The target is the preprotein translocase subunit SecB from an unclassified Balneola.

Target sequence: MEKKLSFGLDSFKVKSFRFDSTEKTIRKDRINFDIQLNIKSKKGERKCTVFFRIEAKHGKQQPISLGVIETETIYNLIGEIPYNEETDSIQLPNDLIVTFVSIGYSTTRGALLVKAQSTILADAPLPIIDPVKLWEHFKNQKSEKKSG

Starting minibinder: MKDFEKAAKEFEERILKENPDGIYYGIKIKIFPGEDPDEKDYDLYFAKYLIKNGKLKLLEKFVS

Predicted complex (target, then binder):
Amino acid sequence: MEKKLSFGLDSFKVKSFRFDSTEKTIRKDRINFDIQLNIKSKKGERKCTVFFRIEAKHGKQQPISLGVIETETIYNLIGEIPYNEETDSIQLPNDLIVTFVSIGYSTTRGALLVKAQSTILADAPLPIIDPVKLWEHFKNQKSEKKSG
Amino acid sequence: MKDFEKAAKEFEERILKENPDGIYYGIKIKIFPGEDPDEKDYDLYFAKYLIKNGKLKLLEKFVS
Repeated sequence: MEKKLSFGLDSFKVKSFRFDSTEKTIRKDRINFDIQLNIKSKKGERKCTVFFRIEAKHGKQQPISLGVIETETIYNLIGEIPYNEETDSIQLPNDLIVTFVSIGYSTTRGALLVKAQSTILADAPLPIIDPVKLWEHFKNQKSEKKSG
Repeated sequence: MKDFEKAAKEFEERILKENPDGIYYGIKIKIFPGEDPDEKDYDLYFAKYLIKNGKLKLLEKFVS
């Protein structure tokens, strides 16, 4: 008997967007992103929600905010949902979490480019991030030697 | 890594203010255009938290 858990995309929303114009000269090669995400699942809801808050900043020593986008991606969970009684929460497999984050991040990248079309942020898209590499950095069970 | 410890504290304070119960992942990534991504690792902070009844518990942490 293998896993019977699958998913569908329920919705995607841009919860908020702000661009902060400035009179300072902005260099594309000094734009960086503070990427925060939250994944929420509750017992009985058959949903998983991924929130992103991404702030674009300029400079390193005294960073200036260029703007913020916040998004919400909601997934329907289909089939048997694993449950962890110790945390009283849905326990999703790691590969499914990686998939949810990857889809939400890529969708947020597109949404930001559309929202920021008339700004310098249109010239500095969110970076491509390998979600498998992301998870390898915090797993306990598997060795890796990819970086450094 | 003082920069990542500061980022971790800022993230924890933010998610507690937003305060929905659940599992939270904090990821901070900094990439500058013009660098060869195949030759450089990302600056990466990763943490997994549980928030239940307004209380935060750190489950896992990794700093690159």

Every structure and effect below comes from computational prediction, and none has been measured.

## Variant 1

The predicted consequence of Y25Q+F32R+F46L for complex formation is a loss. It removes aromatic side chains from the binder's first strand, the following loop and the second strand. Neither this variant nor the starting sequence docks reliably, so contacts can't explain the drop.

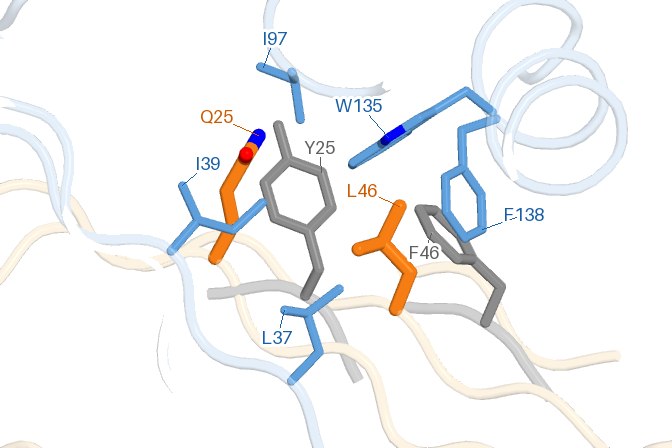
Y25Q and F46L near target L37, I39, I97, W135 and F138, with old side chains gray, new ones orange and target residues blue. Dashes in these pictures mark polar contacts in a single prediction; the description keeps to bonds found in a majority of the models.

## Variant 2

With E39P+F62H, the binder is expected to bind just as before. A loop glutamate becomes proline and a third-strand phenylalanine becomes more polar, but the binding mode remains undefined. Neither is kept.

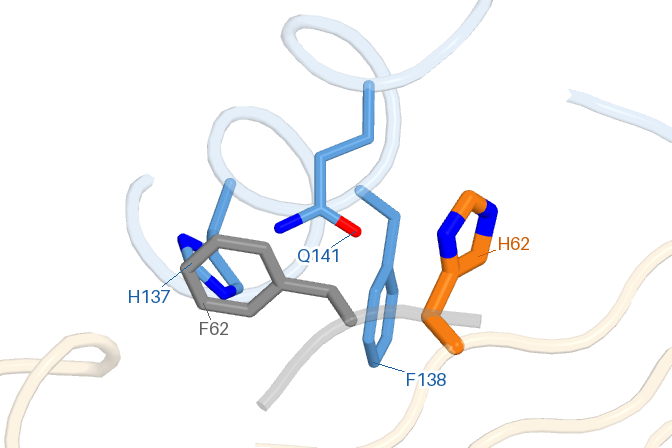
F62H beside target H137, F138 and Q141.

## Variant 3

The P37S form is predicted to perform on a par with the parent sequence. Serine should loosen this binder loop, yet there is still no dependable placement on the target. Proline stays.

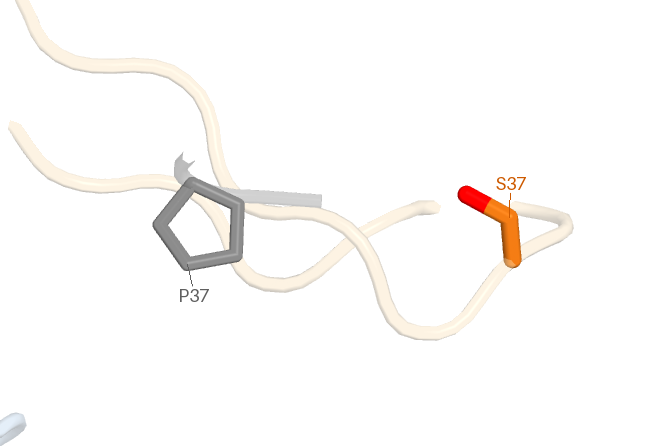
P37S, with the old binder laid onto the new pose and no target residue close enough to draw.

## Variant 4

P20V+I27V is predicted to benefit binding, and a defined complex appears. In the binder's first strand, V27 hydrogen-bonds backbone to backbone with target L37 and rests against its side chain. Binder V20, in the preceding loop, touches target K42. Removing proline may help the strand line up, or the smaller V27 may fit better. This becomes the parent sequence.

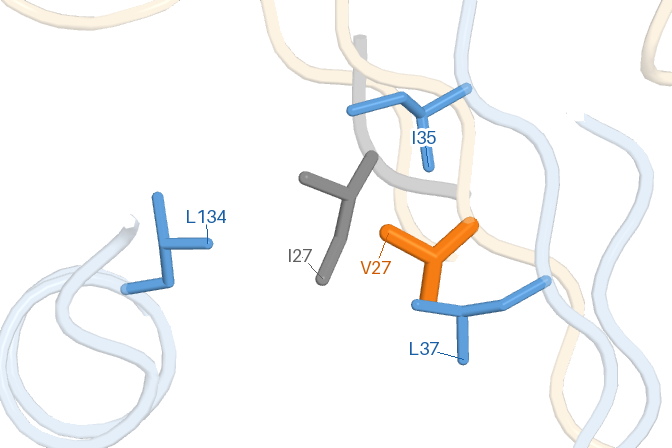
I27V among target I35, L37 and L134.

## Variant 5

Judged against the parent sequence, I23L+G26N confers improved predicted binding, and both first-strand substitutions carry forward. Binder residue 23 keeps its backbone bond to target S41 while its side chain shifts from target S89 to I90. Binder G26 only grazed the target, whereas N26 hydrogen-bonds to target N38. That polar match may contribute, outweighing losses such as the salt bridge from binder K28 to target D34.

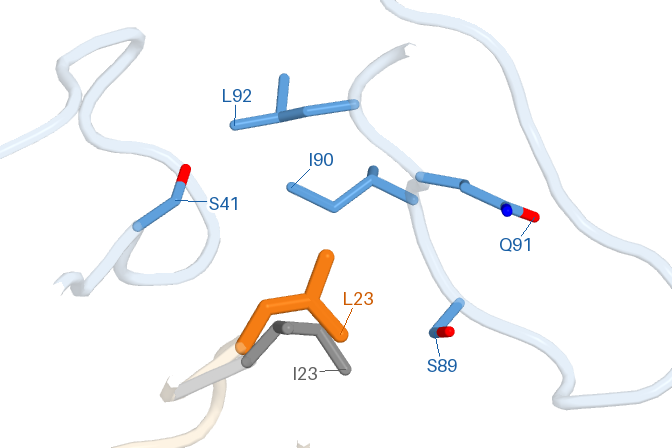
I23L near target S41, S89, I90, Q91 and L92.

## Variant 6

For L23V+Y25L, we'd expect much weaker binding than the parent's. Both first-strand positions keep their backbone bonds, but binder residue 23 moves from target I90 to S89, and residue 25 trades target I97 for W135 while staying on I39. Binder D21 also loses its backbone bond to target K43. The smaller side chains may fill this largely hydrophobic surface less well.

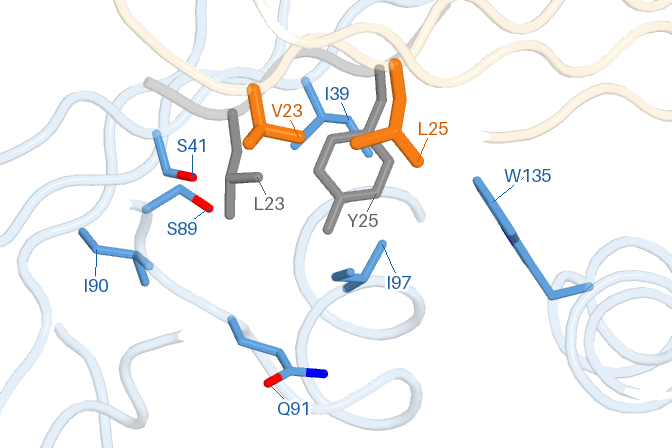
L23V and Y25L with target I39, S41, S89, I90, Q91, I97 and W135.

## Variant 7

F11E+I31V means a predicted loss in complex formation. In the binder's helix, F11 lay against target N38, which glutamate hardly reaches. In the first strand, V31 retains the backbone bond to target F33 and contact with P127, but loses target I35 and I129. Either loss of packing could be responsible, and a new salt bridge from binder E18 to target K40 doesn't compensate.

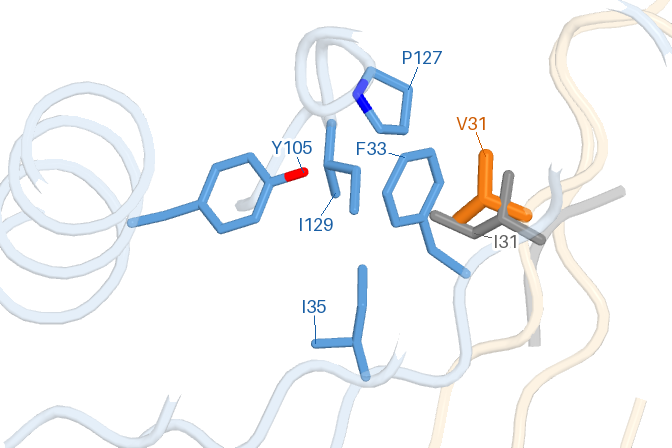
I31V near target F33, I35, Y105, P127 and I129.

## Variant 8

With V20P+V27T, the binder is predicted to bind far less avidly. The defined complex disappears, along with the valines' contacts with target K42 and L37. Threonine has valine's shape but puts a hydroxyl beside a hydrophobic residue, while the restored proline constrains the loop. Either could be the cause.

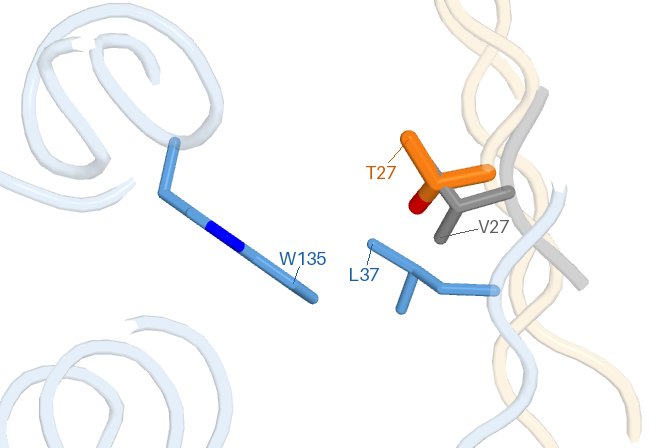
V27T beside target L37 and W135.

## Variant 9

The E18D+K61R form is expected to perform on a par with the parent, and isn't adopted. Shortening the binder's helical E18 removes its salt bridge to target K42, and third-strand residue 61 goes from brushing target S143 to no lasting contact. Both interactions seem peripheral.

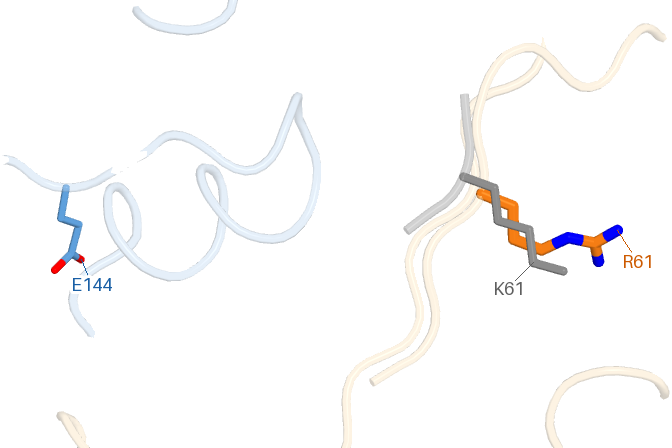
K61R near target E144.

## Variant 10

R14K+K28L is predicted to be beneficial, giving a new parent sequence. Binder residue 14, in the helix, stays clear of the target either way. In the first strand, L28 lies against target Q36 as lysine did, and neighboring binder I29 gains contact with target I35. Leucine may settle the strand better, though its effect isn't isolated.

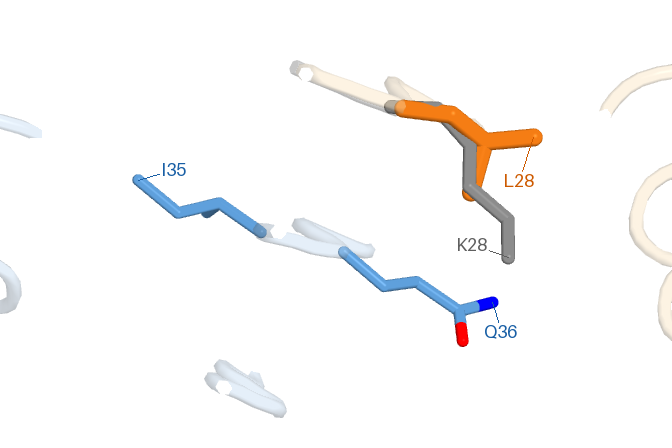
K28L beside target I35 and Q36.

## Variant 11

Relative to the parent, F11I+N26K sharply diminishes predicted binding. Binder N26 had been hydrogen-bonding to target Q36 and N38, and lysine makes only glancing contact. Binder I11 also gives up the phenylalanine's contact with target N38. Weakening both partners of N38 together plausibly explains the drop.

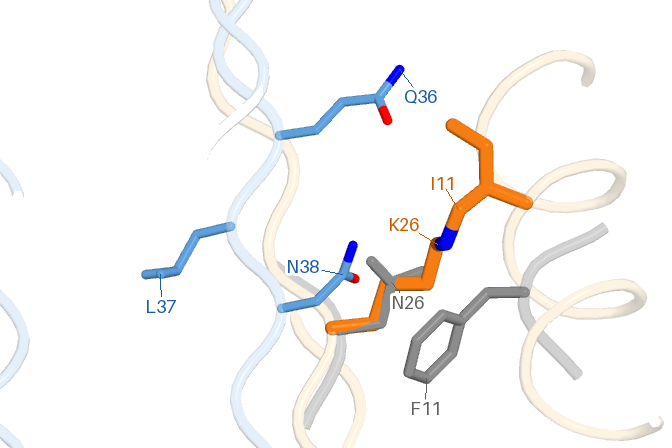
F11I and N26K facing target Q36, L37 and N38.

## Variant 12

For F11M+V63I, binding is expected to be weaker than the parent's. Binder M11 still reaches target N38, and third-strand residue 63 has no stable contact before or after. Binder N26 loses its hydrogen bond to target Q36, and binder K52 its salt bridge to target D88. The effect may therefore be indirect.

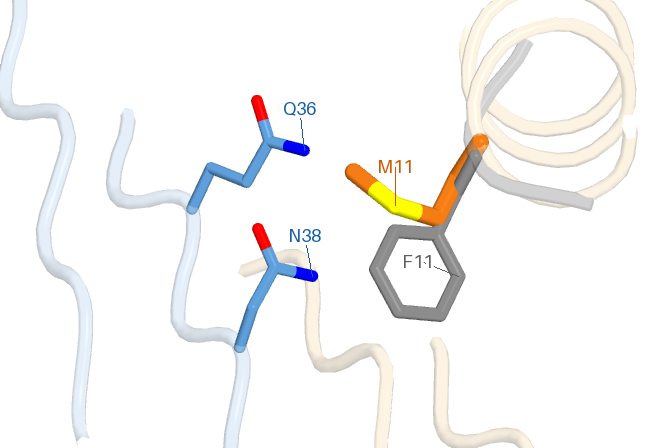
F11M beside target Q36 and N38.

## Variant 13

L23M+I29Q makes no appreciable predicted difference to complex formation, so the parent stands. Both positions keep their backbone bonds, though binder Q29 loses isoleucine's side-chain contacts with target I35 and L134. The N26 and K52 interactions lost in the previous variant go here too. Gains may offset this, including a salt bridge from binder K30 to target D34 and contact between binder P33 and target F33.

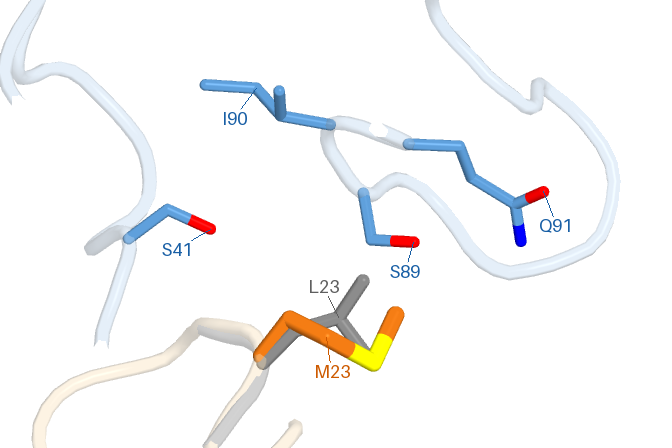
L23M near target S41, S89, I90 and Q91.

## Variant 14

With E39P alone, the binder is predicted to bind more avidly, and the substitution is kept. The loop glutamate had no persistent partner, whereas proline nestles against K133, L134 and H137 on a target helix. Its rigid, nonpolar ring probably suits that surface and steadies the loop. In variant 2, it came with F62H in a binder that had yet to dock, which may have hidden the benefit.

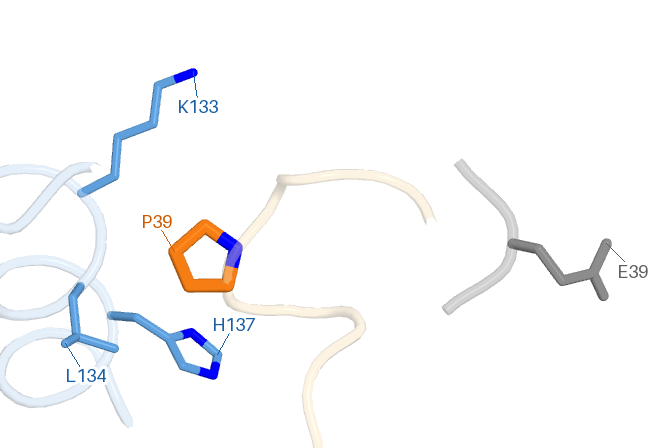
E39P near target K133, L134 and H137, with the old binder laid onto the new pose.

## Variant 15

The F11L+P33V+L50N form is predicted to perform far worse than the parent, with no reliable docking. In the parent, binder F11 meets target N38, loop residue P33 sits against target D29 through N32, and second-strand L50 touches target T87. Losing proline's shape could disrupt that loop, but all three sites change together.

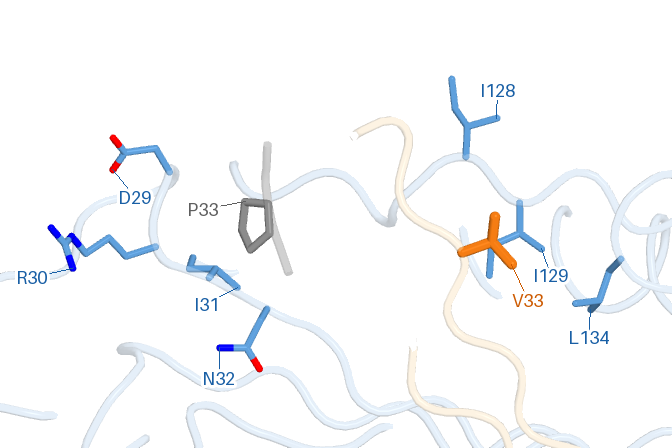
P33V laid onto the earlier design's pose, with target D29, R30, I31, N32, I128, I129 and L134.

## Variant 16

F11L+Y42L+K61S is predicted to be neutral and isn't kept. Binder residue 11 shifts from target N38 to Q36, loop residue 42 loses its faint contact with target I128 and I129, and residue 61 remains unengaged. New salt bridges from binder E18 to target K40 and K42 may balance the losses. Since F11L is tolerated here, P33V or L50N looks the likelier cause of the previous collapse.

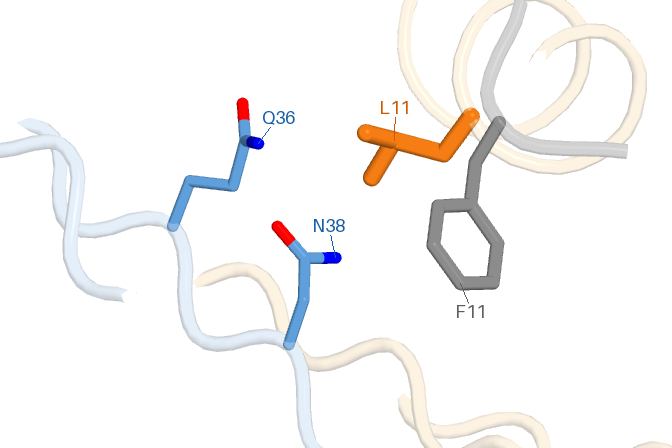
F11L beside target Q36 and N38.

## Variant 17

Compared with the parent, L23Y+L44R+F46W greatly diminishes predicted binding. Binder Y23 actually adds hydrogen bonds to target T87 and Q91, and second-strand W46 stays against target W135 and F138. Nearby, however, binder R44 loses leucine's close fit with target L134. A charge at this hydrophobic patch is a plausible cause, although the bulkier aromatics could also strain the fit.

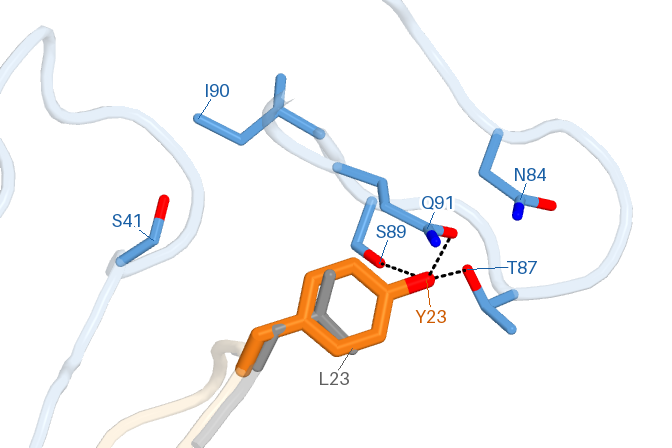
L23Y among target S41, N84, T87, S89, I90 and Q91.

## Variant 18

For L23I+K30R+E35Q, we'd expect stronger binding than the parent's, and all three are kept. Binder I23, the starting residue, preserves leucine's contacts with target S41 and S89. Binder R30, like lysine, forms a salt bridge with target D34 while sitting near the positive target K57. Loop residue 35 has no regular partner either way, and binder D3 now approaches the like-charged target D34. These contacts don't explain the gain.

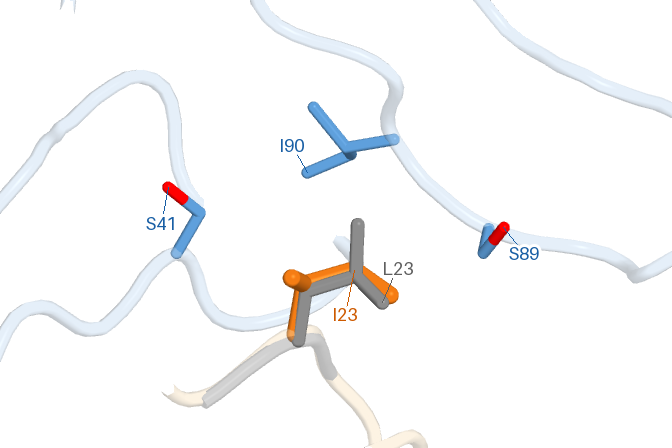
L23I beside target S41, S89 and I90.

## What the predictions favor

Variant 18 is the best design overall, with a well-defined modelled interface and far better predicted binding than the start. It carries R14K+P20V+G26N+I27V+K28L+K30R+E35Q+E39P.

Final sequence: MKDFEKAAKEFEEKILKENVDGIYYNVLIRIFPGQDPDPKDYDLYFAKYLIKNGKLKLLEKFVS

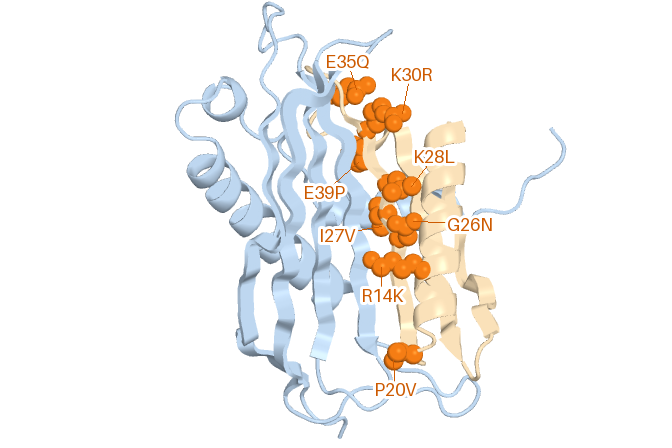
The final complex, with the target pale blue, the binder pale orange and side chains that differ from the start as orange spheres.

The predictions favor a binder that extends the target's sheet. Binder residues 21, 23, 25, 27, 29 and 31 pair through their backbones with target K43, S41, I39, L37, I35 and F33, respectively. One face of this strand suits hydrophobic side chains: Y25 against target I39, I97 and W135, V27 against L37 and F138, and I31 against P127 and I129. Binder positions 23 and 29 are more forgiving. The other face suits a short hydrogen-bonding residue at 26 for target Q36 and N38, leucine at 28 and a positive charge at 30 for target D34, with binder F11 alongside.

The target helix spanning K133 to Q141 favors nonpolar partners in binder P39, L44, F46 and F62, and P39 is the only gain isolated by a single substitution. Binder P33 is also worth keeping against target D29 through N32.

The changes to avoid were tested only in combinations, so they are less certain. They include proline at binder position 20, smaller side chains at 25 or 31, a polar residue at 27, lysine at 26 and a charge at 44. Extra hydrogen bonds or salt bridges at the edges don't appear to make up for poorer packing in the center.